# Designing a minibinder for Protein mmf1

The target is Protein mmf1 from Dothideomycetes.

Target sequence: MIEGTVQDRTKQILQNLASVLEAAGSDMSRVIKVNIFLTDMGDFGAMNEVYDTFFTAPKPARTCVAVKSLPLGTDVEIECIASTDSPKL

Starting binder: GSSRRLIRDRASQANRPSPGDPEFEVFEDSDLNEEYQRLFERILDRLLRQLGGPESIRSRKRYDPESDRLIIRFEFRMENGIESLFRIEFLPIN

All structures here, and all verdicts on whether binding rises, falls or holds, are computed rather than measured.

## The binder's second and third strands

The binder's Arg77 grazes the target's Leu72, while its Ile93 rests against the target's Ser83, Thr84 and Asp85. Does R77L+I93V improve on the starting design?

Result: No, predicted binding is on a par, and the start is kept. Leu77 finds no lasting partner and Val93 only brushes the target, suggesting that the old contacts contribute little.

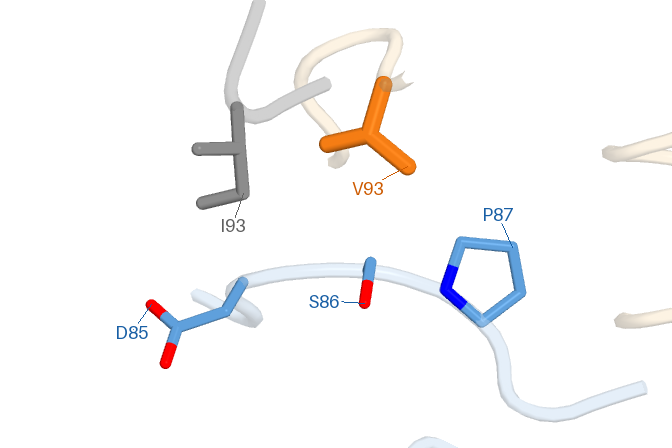
I93V near the target's Asp85, Ser86 and Pro87, with the old binder laid onto the new pose (old side chain gray, new orange, target blue). The close-ups each come from a single predicted structure, whose polar contacts are dashed; some don't hold up in repeat predictions, and the text doesn't count them.

## Facing the target's helix

Ser84, in the binder's third strand, hydrogen-bonds to the target's Asn16. If S84V is introduced, does binding go down?

Result: No, it is predicted to hold steady, and Ser84 stays. Valine's nonpolar contacts with the target's Gln12 and Ile13 may offset the missing hydrogen bond.

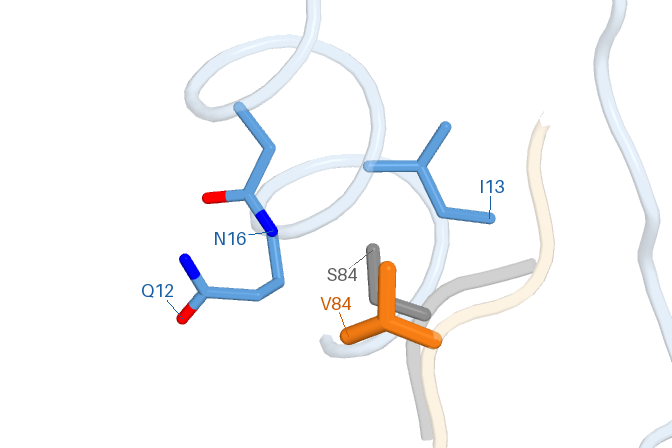
S84V with the target's Gln12, Ile13 and Asn16.

Leu47, in the binder's second helix, lies against the target's Asn16 and Val20. Would L47Q+S84M, which also replaces that hydrogen-bonding serine, loosen the hold?

Result: Yes, the predicted hold loosens, and the pair is dropped. The binder cannot be placed reliably, and either substitution could be responsible.

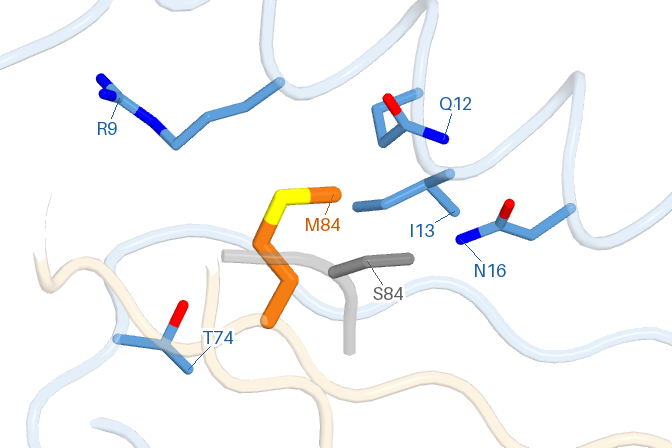
S84M with the target's Arg9, Gln12, Ile13, Asn16 and Thr74.

Is the L47F variant, which changes only that leucine beside the target's Asn16 and Val20, a stronger binder?

Result: No, it is predicted to be weaker, so Leu47 remains. The pose is again uncertain. The site may prefer leucine's shape and nonpolar character to either a ring or an amide.

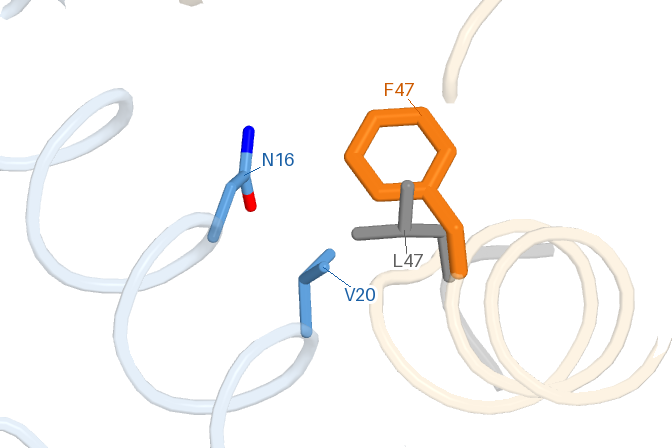
L47F with the target's Asn16 and Val20.

The binder's Ile82 leans on the target's Asp8, Arg9 and Gln12. Does I82N improve binding?

Result: No, predicted binding declines, and Ile82 is retained. No dependable pose emerges, but isoleucine may suit the carbon-rich stems of these polar residues better than asparagine does.

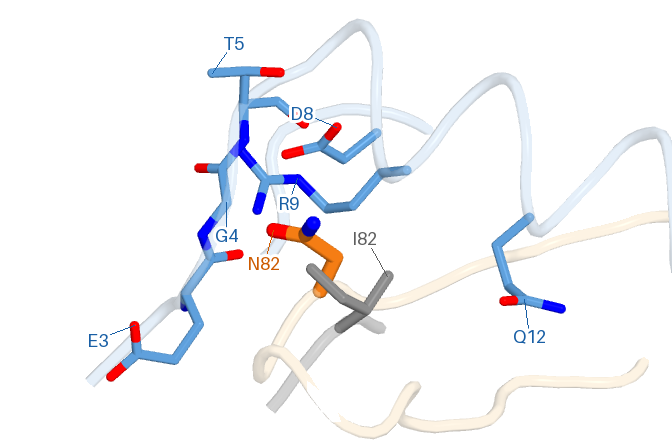
I82N laid onto the earlier design's pose, with the target's Glu3, Gly4, Thr5, Asp8, Arg9 and Gln12.

## The third strand and the second helix

The binder's Glu35 touches the target's Lys88 and hydrogen-bonds to its backbone. The binder's Leu85 contacts the target's Pro71, Thr74 and Glu77 and pairs with Ile78 through the backbone. Does binding drop with E35Y+L85K?

Result: No, it holds steady in the prediction, and the start remains the best design so far. The pose shifts: Tyr35 meets the target's Pro87, while Lys85 lies against the target's Glu79 and makes backbone bonds to Ile78 and Cys80. These may compensate for lost contacts, including the salt bridge from the binder's Arg73 to the target's Glu77.

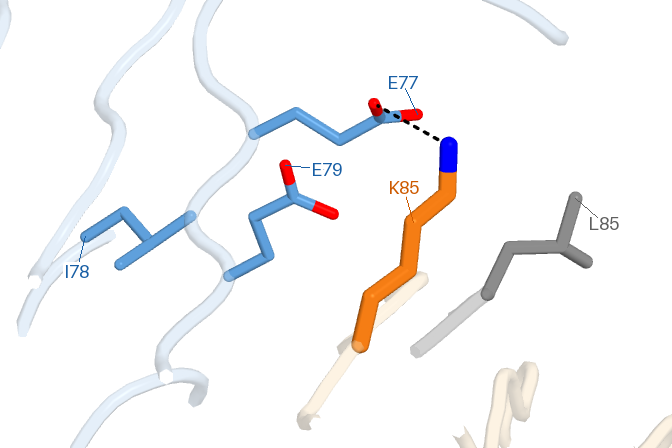
L85K with the target's Glu77, Ile78 and Glu79, the old binder laid onto the new pose.

The binder's Glu83 sits against the target's Leu72 and Thr74. Would you expect E83P to loosen the hold?

Result: No, it is predicted to tighten it, and E83P is carried forward. Pro83 keeps both contacts and adds the target's Arg9, while the binder's Arg77 gains a hydrogen bond to the backbone of the target's Leu72. Proline's rigid, nonpolar ring may settle this end of the strand against the target's loop.

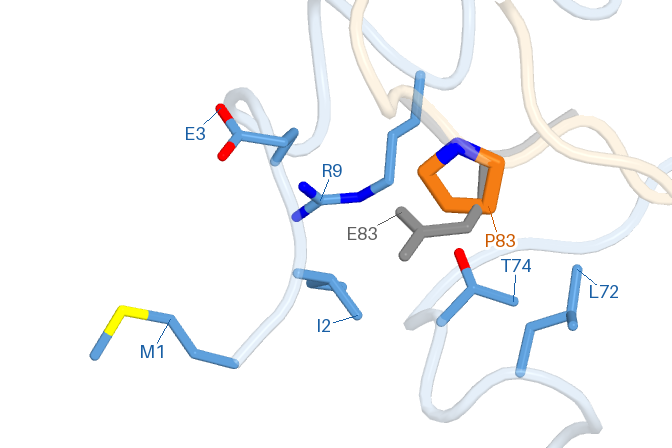
E83P with the target's Met1, Ile2, Glu3, Arg9, Leu72 and Thr74.

The binder's Glu35 now touches the target's Pro87. Its Arg87 forms a salt bridge with the target's Glu79 and backbone bonds with Ile78 and Cys80. Is the E35P+R87A variant a stronger binder?

Result: Yes, it is predicted to be stronger, and both substitutions are kept. Pro35 retains the contact, and Ala87 preserves the backbone bonds without the salt bridge. The binder's Glu23 also no longer sits near the target's like-charged Glu77, which may help. Neither substitution can be credited alone.

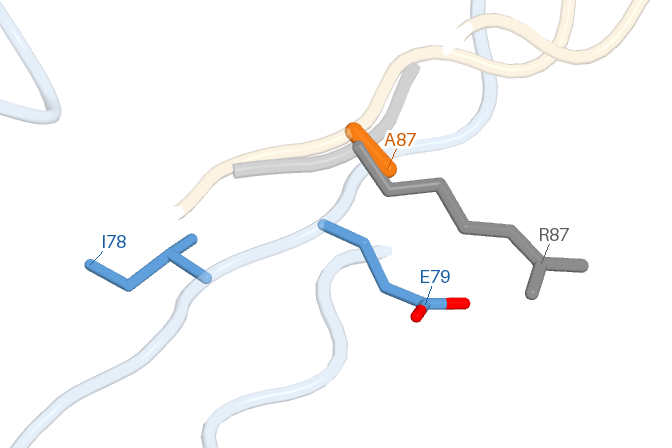
R87A with the target's Ile78 and Glu79.

The binder's Phe86 nestles among the target's Ile13, Asn16, Leu17 and Val20. Does F86Y improve on the best design so far?

Result: No, predicted binding declines sharply, and Phe86 stays. Tyrosine keeps the other contacts but loses the target's Ile13. Its hydroxyl probably fits poorly in this largely nonpolar site.

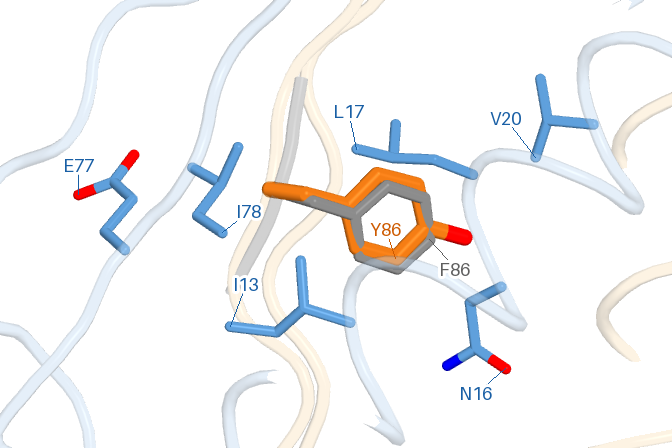
F86Y with the target's Ile13, Asn16, Leu17, Val20, Glu77 and Ile78.

The binder's Pro83 touches the target's Arg9, Leu72 and Thr74. Its Leu85 touches the target's Pro71, Leu72, Thr74 and Glu77 and pairs with Ile78. Does binding go down with P83R+L85A?

Result: Yes, predicted binding drops steeply, and the pair is discarded. Arg83 only skims proline's partners, and Ala85 keeps just the target's Glu77, losing the backbone bond. Lost packing against the loop is a likely cause, though the two effects cannot be separated.

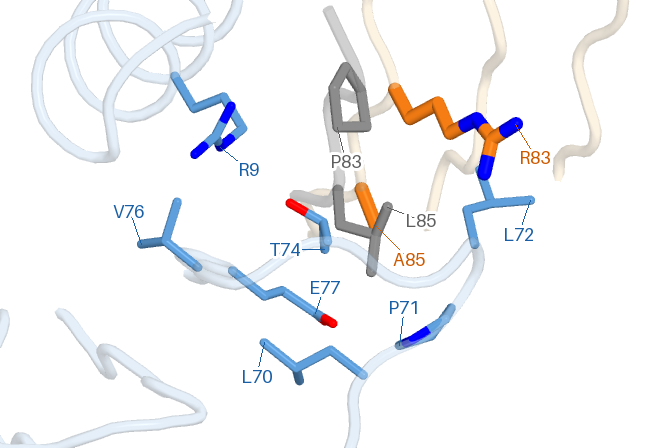
P83R+L85A with the target's Arg9, Leu70, Pro71, Leu72, Thr74, Val76 and Glu77.

Would F86D, replacing the binder's ring amid the target's Ile13, Asn16, Leu17 and Val20, loosen the hold?

Result: Yes, the modelled hold loosens greatly, so Phe86 remains. The pose shifts, and Asp86 merely grazes the target's Ile78. Together with tyrosine, this suggests that the site needs a large, wholly nonpolar side chain.

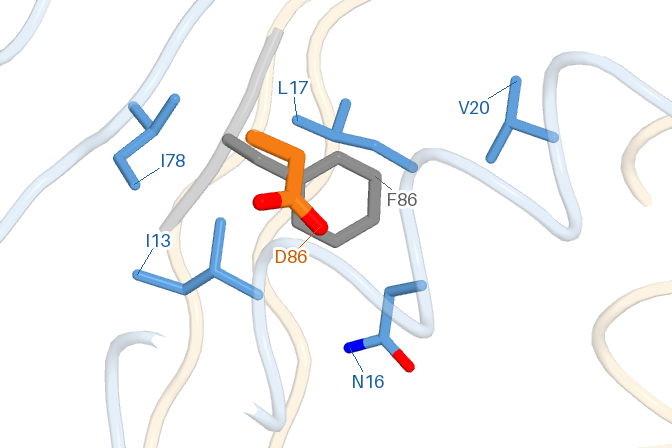
F86D with the target's Ile13, Asn16, Leu17, Val20 and Ile78.

## Beside the target's loops

Pro92, in the binder's third strand, has no consistent target contact. Is the P92F variant a stronger binder?

Result: Yes, stronger by prediction, and it becomes the best design so far. Phe92 lies against the target's Thr84, Ser86 and Pro87, and the binder's Leu91 and Ile93 gain backbone bonds to the target's Thr84. Removing proline probably lets the strand pairing extend, while the ring adds contact surface.

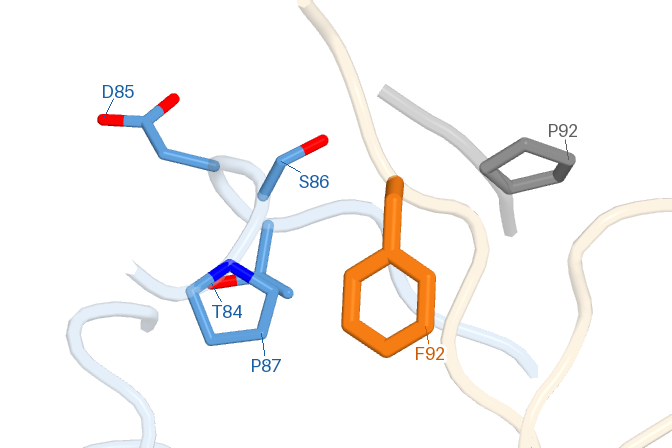
P92F with the target's Thr84, Asp85, Ser86 and Pro87.

The binder's Leu85 now contacts the target's Leu70, Pro71, Thr74 and Glu77 and pairs with Ile78. Does L85V improve binding?

Result: Yes, predicted binding improves, and Val85 is carried forward. It trades the target's Leu70 for Leu72 and keeps the rest. Valine favors strand geometry and may offer enough bulk to reach the loop, which alanine did not.

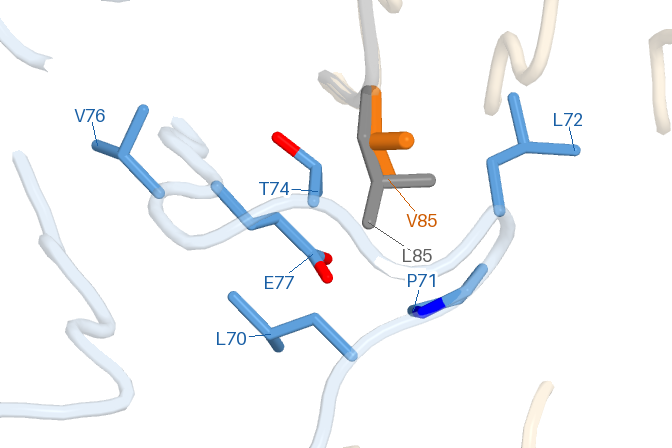
L85V with the target's Leu70, Pro71, Leu72, Thr74, Val76 and Glu77.

## The binder's second strand, a loop and the C-terminus

Phe76, in the binder's second strand, only brushes the target's Asn16 and Leu72. If F76V is introduced, does binding go down?

Result: No, it is expected to hold steady, and the variant is not adopted. Val76 still skims the target's Leu72, so the ring seems to add little.

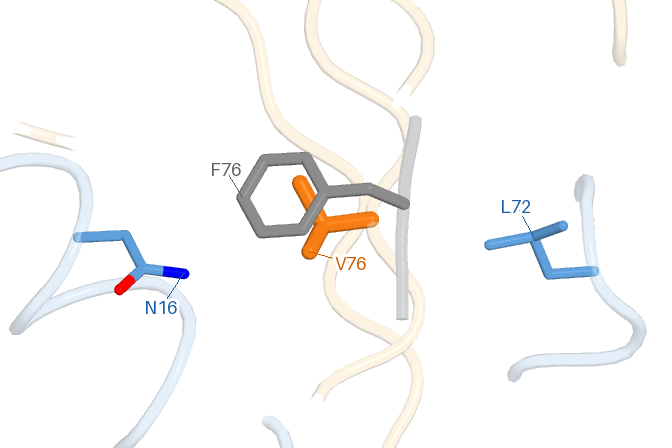
F76V with the target's Asn16 and Leu72.

Phe24, in a binder loop, has no lasting target contact, and Phe76 has only those glancing ones. Would F24V+F76V loosen the hold?

Result: No, the predicted hold is unchanged, and both phenylalanines stay. The valines also make little or no contact, suggesting that both positions are peripheral.

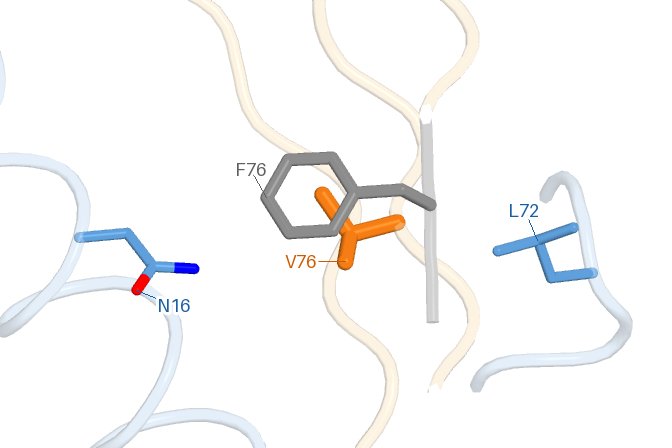
F76V, from the paired variant, with the target's Asn16 and Leu72.

The binder's Leu91 touches the target's Ile81 and makes backbone bonds to Ala82 and Thr84. Its Ile93 pairs likewise with the target's Thr84 and Ser86. Is the L91R+I93L variant a stronger binder?

Result: No, it is predicted to bind about as well and is not kept. All these contacts persist, and Leu93 adds the target's Ser83. The backbone probably matters more here than the side chains.

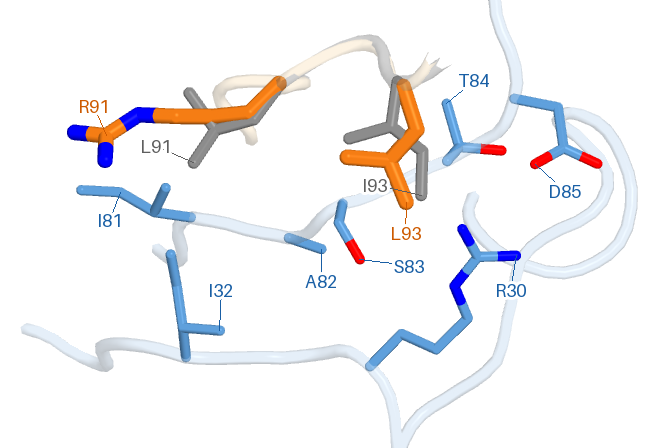
L91R+I93L with the target's Arg30, Ile32, Ile81, Ala82, Ser83, Thr84 and Asp85.

## What this target wants

The best design overall carries E35P, E83P, L85V, R87A and P92F. It has a confidently modelled interface and is predicted to bind far better than the start.

Final binder: GSSRRLIRDRASQANRPSPGDPEFEVFEDSDLNEPYQRLFERILDRLLRQLGGPESIRSRKRYDPESDRLIIRFEFRMENGIPSVFAIEFLFIN

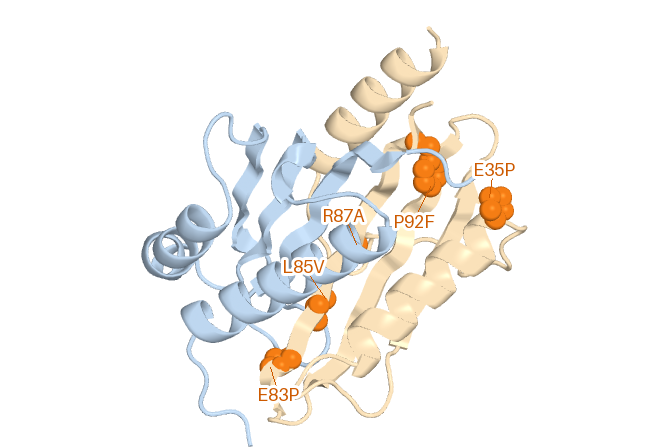
The final complex, with the target pale blue, the binder pale orange and side chains that differ from the start as orange spheres.

The predictions favor a binder strand that pairs with the target's backbone from Ile78 to Ser86, with nonpolar side chains covering the neighboring helix and loops. On the binder, they favor phenylalanine at 86, leucine at 47 and isoleucine at 82 against the target's helix. Compact proline at 83 and valine at 85 suit the target's loop around Leu72, and phenylalanine at 92 covers the target's Pro87. Pro35 and Ala87 are favored as a pair, so a salt bridge from position 87 appears dispensable.

Binder positions 24, 76, 77, 91 and 93 tolerate the substitutions tried, as does 84 with valine. The predictions argue against a hydroxyl or charge at 86, a ring at 47, asparagine at 82, a return to proline at 92, and the combinations L47Q+S84M and P83R+L85A.